# Mutating a minibinder against an ECF sigma factor

The target is an ECF-subfamily RNA polymerase sigma-70 factor from Alteromonadaceae, or possibly one domain of it: MTRYSHSGDQALLVKLYDACGDDLYHFLLTLSDSSLAKDICQKTWLKVMEKRHMYQDSGLFKAWLFTLARNLLMDEYRAVQRLSLIVNVHELSGEALDMSGSILGVFDKALMSLPFVQREAFCLQQEGFSLKEIAQITHCEHETIKSRLRYAKATLQVLLKDIAGDVYV

The starting binder is a 72-residue miniprotein: MKIVEFKSLSIEKEINGFVLVAEAIVEDDNGKEKVLELLFRSDDKSEAERYYRRFLLIFFTDEEIERIERRR

Computed backbone of the complex, before any changes:
Amino acid sequence: MTRYSHSGDQALLVKLYDACGDDLYHFLLTLSDSSLAKDICQKTWLKVMEKRHMYQDSGLFKAWLFTLARNLLMDEYRAVQRLSLIVNVHELSGEALDMSGSILGVFDKALMSLPFVQREAFCLQQEGFSLKEIAQITHCEHETIKSRLRYAKATLQVLLKDIAGDVYV
Amino acid sequence: MKIVEFKSLSIEKEINGFVLVAEAIVEDDNGKEKVLELLFRSDDKSEAERYYRRFLLIFFTDEEIERIERRR
């Protein structure tokens, strides 16, 4: 009797995780905190395993993965918003990264200062998504994404142009 | 001191990590312009690549990004 090999499916999943997993985690971290980012990552990869038969093309996989993760994050925020009609919500203030005092921490702090929708759009563009793909992932119009990116970049340019002075001169 | 313009960006492997090298024109408090290299180091490749992409998107036009990416 020949054994069925699960190594092919497991090897593919490992390759996809190695290619995208770190990027996904850091995307979720910039939109939430370490606890929620880890939870959403876990749920996302479980959903990938559940739906693995539906996807074979690594070129489109990243957009699909980020769509799944973004939807799970938004579901979590909708649940929190319902609870916050009863309880005050402070945890969306963007204090997830504590890298203050370093140049890289200054970049992270600047990103966290953006309104959520601008931060989301910028971080998706950072991941290599086109405006069309970002619009699809976020369920928004192309022109909305274009506007969010314009404001995000303008704000970041202002915040970050003064950081170079004392760190590396 | 303030940054007037970024002219180039590269990411280079070092023995123990990666360095982003940004060439910038800066203006001192007296209004004199200087060319400086700004270095950002990381021992993690994925972190370095994220900051490289972030820096490109913030400070360079699409045309400049295409030119930079062709040479990489």

The binder's helix lies against a hydrophobic patch on the target, including F107, F122, L156 and L160, bordered by polar D22, D108 and Q126. Its third strand meets the target's C-terminal tail. All structures and binding outcomes here are computer predictions rather than measurements.

Mutated positions always belong to the binder, and each mutant is built on the best design so far.

## R to F at position 54

In the helix, R54 touches the target's F107 and F122, forms a salt bridge with D108 and hydrogen-bonds to Q126. With phenylalanine, predicted binding is essentially unchanged, so R54 stays. The ring adds the target's L111 and L160 but gives up the polar bonds, perhaps an even trade.

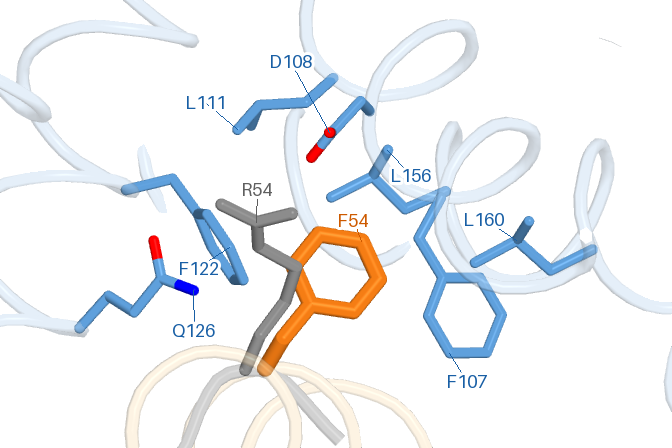
R to F at position 54 near the target's F107, D108, F122 and Q126, with the old side chain gray, the new one orange and target residues blue. The close-ups each come from a single predicted structure, whose polar contacts are dashed; some don't hold up in repeat predictions, and the text doesn't count them.

## R to K at position 41 and F to W at position 59

Strand residue R41 grazes the target's L104, while helical F59 rests on Q157, L160 and K161. This mutant is predicted to perform on par with the starting design and is set aside. Both replacements keep the same partners.

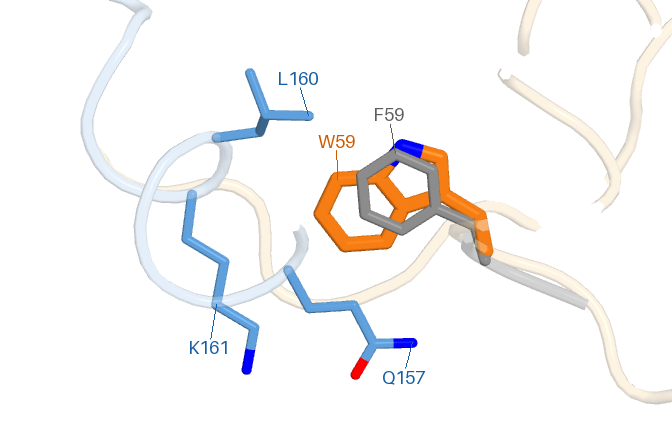
F to W at position 59, with the target's Q157, L160 and K161.

## S to A at position 46

S46, early in the helix, hydrogen-bonds to the target's D22. The computed effect on binding is neutral, and serine stays. Alanine cannot make that bond, which suggests it contributes little.

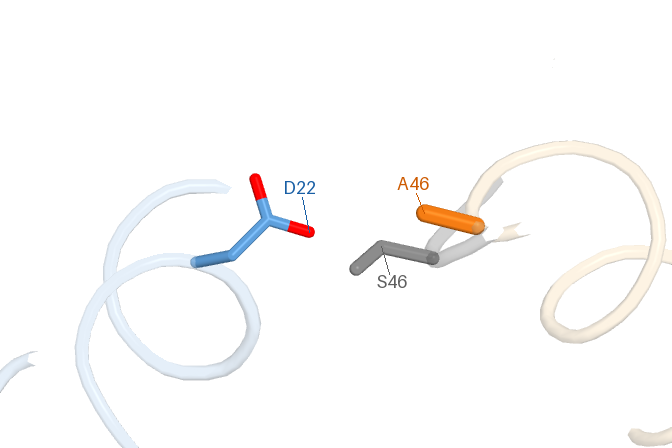
S to A at position 46, with the target's D22.

## F to W at position 40

F40, on the third strand, lies against the target's I103. Predicted binding holds steady, so tryptophan is not adopted. It also meets I103, and its extra bulk seems to buy nothing.

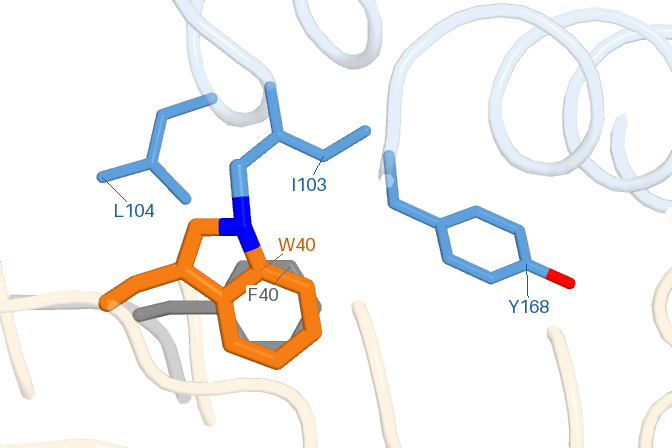
F to W at position 40, with the target's I103, L104 and Y168.

## L to V at position 38

L38, on the same strand, only brushes the target's Y168. The valine mutant is predicted to bind far better and becomes the best design so far.

V38 itself makes no stable contact, but the binder's F40 now reaches the target's L104, and I58 reaches F107, while R54 loses F107 and F122. Valine favors strands and may help the binder seat differently, though the contacts alone do not explain so large a gain.

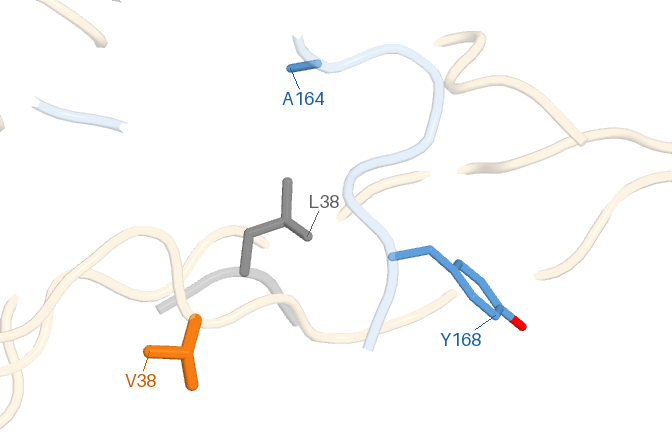
L to V at position 38, with the target's A164 and Y168.

## F to M at position 55

Helical F55 leans on the target's F107. Methionine has a neutral effect on modelled binding and is not kept. It retains that contact, so a flexible hydrophobic side chain apparently serves as well as a ring.

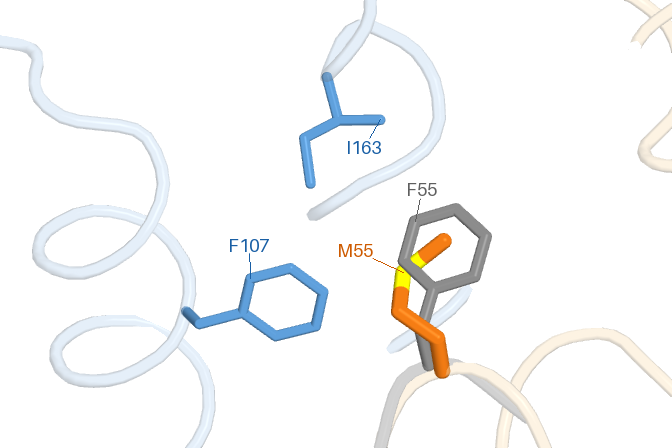
F to M at position 55, with the target's F107 and I163.

## K to R at position 2

K2, on the first strand, skims the target's G165. Predicted binding stays level, and lysine remains. Arginine finds no lasting partner, consistent with a peripheral position.

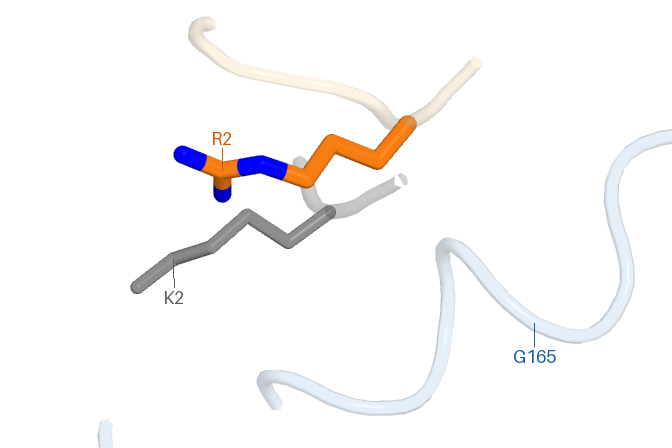
K to R at position 2, with the target's G165.

## E to D at position 47

Helical E47 lightly touches the target's L104. This mutant is predicted to bind worse than the best design so far and is dropped. Aspartate loses the contact. Its shorter reach or poorer helix propensity could be responsible.

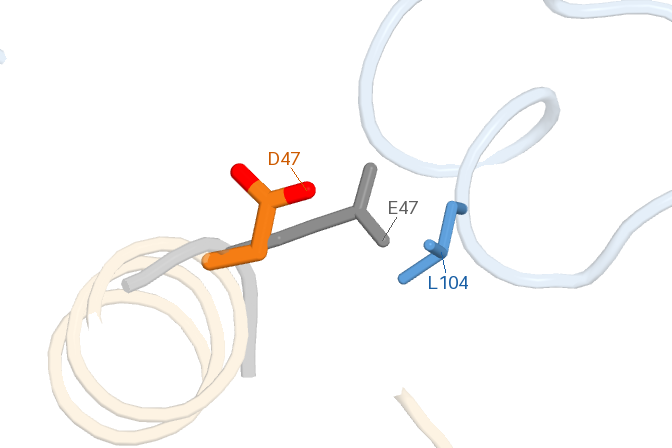
E to D at position 47, with the target's L104.

## F to Q at position 40

F40 now covers the target's I103 and L104. The computed effect of glutamine is detrimental, so phenylalanine stays. Q40 meets only L104, and the binder also loses Y51's hydrogen bond to D108 and I58's contact with F107. A polar amide probably suits these hydrophobic neighbors poorly.

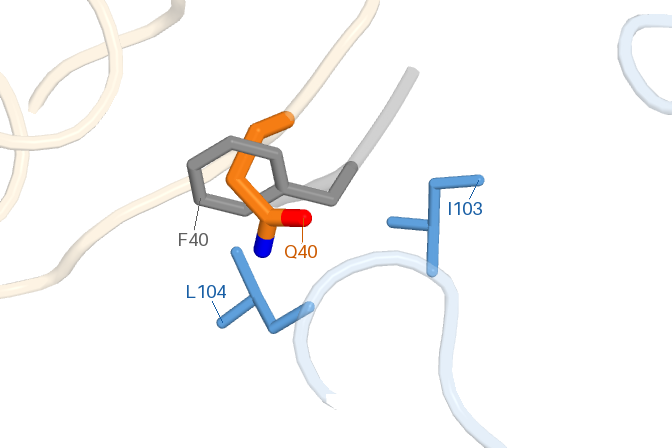
F to Q at position 40, with the target's I103 and L104.

## V to L at position 35 and S to P at position 46

Strand residue V35 has no regular target partner, and S46 hydrogen-bonds to the target's D22. Predicted binding deteriorates sharply, and the pair is discarded. The complex cannot be modelled with confidence. Since alanine was tolerated at 46, the lost bond is an unlikely cause. Proline may distort the helix, but leucine's role cannot be separated out.

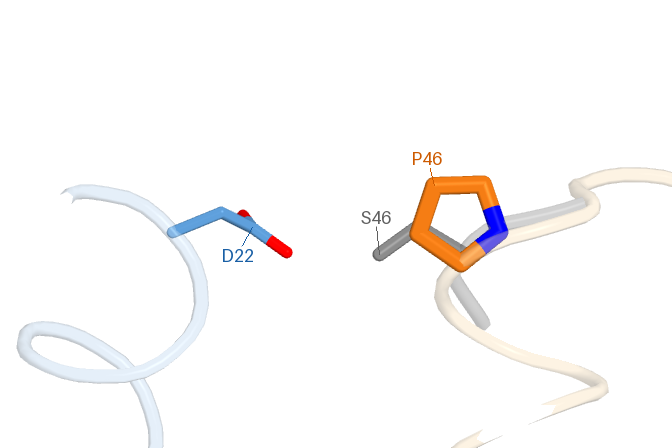
S to P at position 46, with the target's D22.

## I to A at position 3

I3, on the first strand, makes only glancing contact with the target's K161 and A164. The alanine mutant is expected to bind about as well and is not retained. A3 meets the target's Y168 instead, so bulk seems unnecessary here.

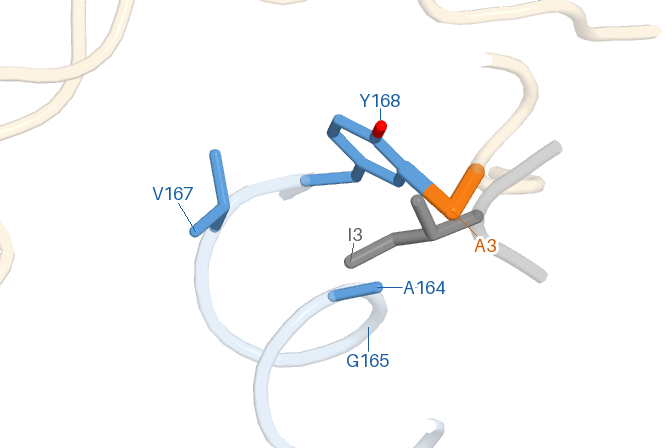
I to A at position 3, with the target's A164, G165, V167 and Y168.

## R to Y at position 54

At this stage R54 engages the target's D108 and Q126, but not F107 or F122. Tyrosine has a favorable effect on predicted binding, giving a new best design so far.

Y54 sits against the target's F107, F122, C123 and Q126. The binder's L36 also gains a backbone hydrogen bond with Y168. The ring plausibly restores hydrophobic packing worth more than the salt bridge. Phenylalanine was neutral, but it was tested before V38 arrived, when arginine still made that packing. The difference therefore cannot be pinned on tyrosine's hydroxyl.

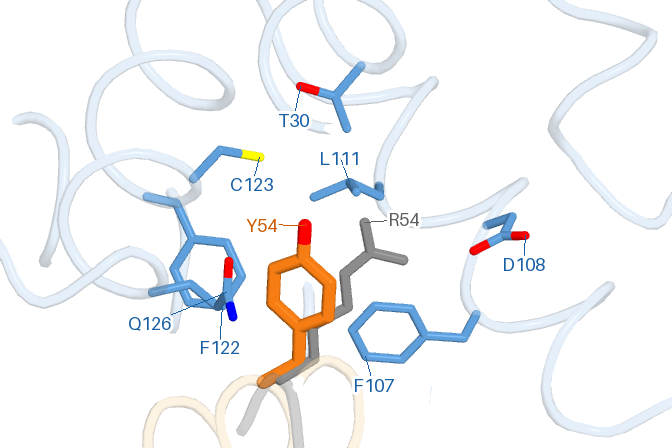
R to Y at position 54, with the target's F107, D108, F122, C123 and Q126.

## F to Y at position 6 and E to D at position 37

F6, on the first strand, grazes the target's I163. E37, on the third, touches G165 and hydrogen-bonds to the backbone of D166. Predicted binding improves, and both mutations are carried forward.

Y6 remains marginal. D37 bonds to the backbone of G165 and lies against A164 and V167, while the binder's E33 and V35 gain contacts near the tail's tip. A closer fit along the tail may explain the gain, but neither mutation is tested alone.

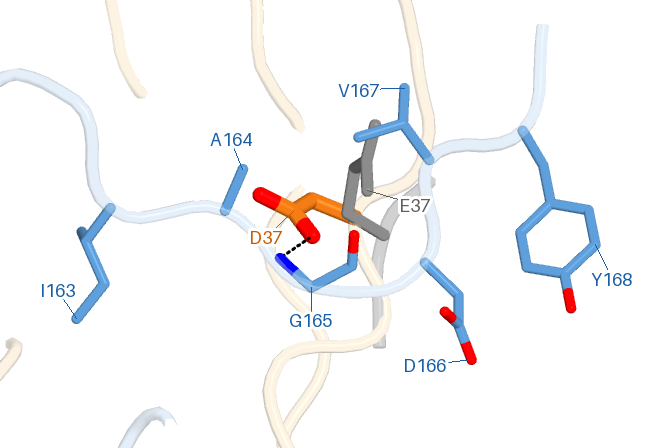
E to D at position 37, with the target's I163 through Y168.

## I to R at position 58

Helical I58 nestles among the target's F107, F122, L156 and Q157, and its backbone hydrogen-bonds to Q157. The arginine mutant is predicted to perform far worse and is rejected. No reliable bound arrangement emerges, probably because a long, charged side chain is costly to bury in this hydrophobic pocket.

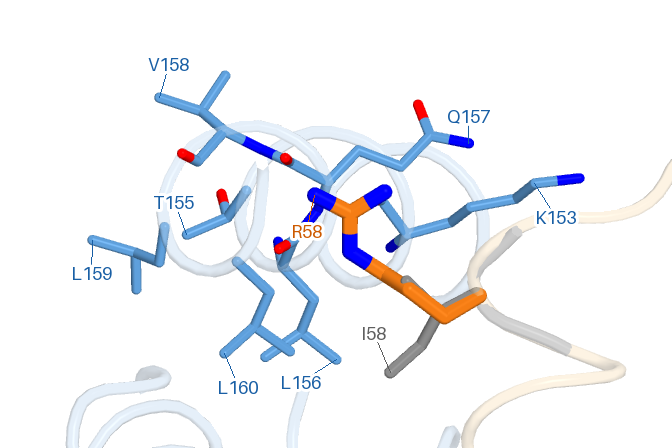
I to R at position 58, overlaid on the earlier design's pose, with the target's L156, Q157 and L160.

## L to E at position 39 and E to Q at position 47

L39, on the third strand, contacts the target's I103, and E47 contacts L104. The combined effect on computed binding is unfavorable, so neither mutation is kept. Q47 still meets L104, but E39 leaves I103, and the binder's E33 and V35 lose the tail. A charge beside I103 is a plausible cause, although Q47 may contribute.

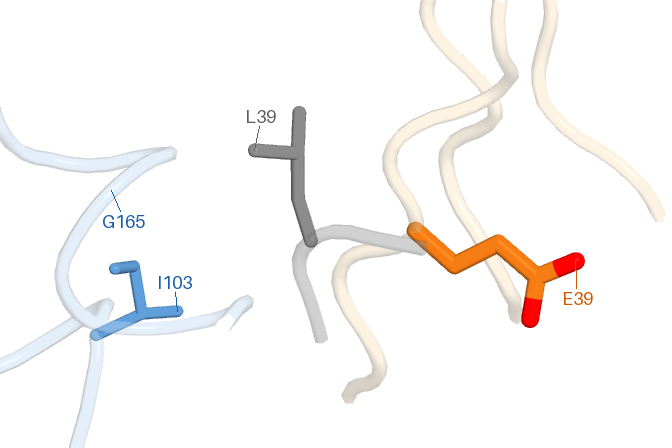
L to E at position 39, with the target's I103 and G165.

## F to I at position 40

F40 here rests on the target's L104. Predicted binding is about the same, and phenylalanine stays. Isoleucine preserves the contact. Together with the tryptophan and glutamine results, this suggests that hydrophobicity matters more here than shape.

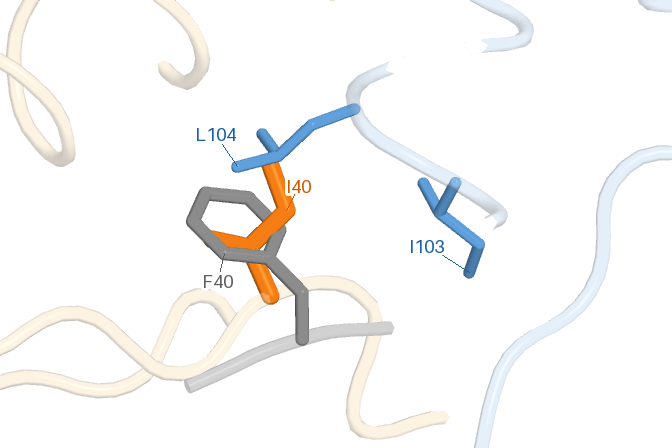
F to I at position 40, with the target's I103 and L104.

## What this target wants from a binder

The best design overall carries Y6, D37, V38 and Y54. Its interface is modelled with confidence, and it is predicted to bind far better than the start: MKIVEYKSLSIEKEINGFVLVAEAIVEDDNGKEKVLDVLFRSDDKSEAERYYRYFLLIFFTDEEIERIERRR

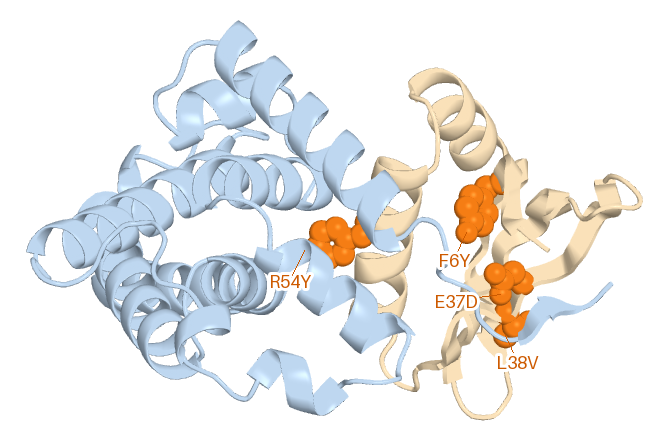
The final complex, with the target pale blue, the binder pale orange and side chains that differ from the start as orange spheres.

The predictions favor a helix that covers the target's F107 and F122 with hydrophobic side chains: tyrosine at 54 and isoleucine at 58, supported by L57 and F59. Around them, the binder's Y51 hydrogen-bonds to the target's D108, and R50 pairs with D22, though neither was mutated.

They also favor a strand that pairs with the target's tail, through backbone bonds from binder positions 36 and 38 to Y168 and D166. Valine is preferred to leucine at 38, and D37 is favored in combination with Y6. Hydrophobic residues at 39 and 40 suit the target's I103 and L104.

The predictions argue against arginine at 58, glutamine at 40 and aspartate at 47, and against the pairs L35 with P46 and E39 with Q47.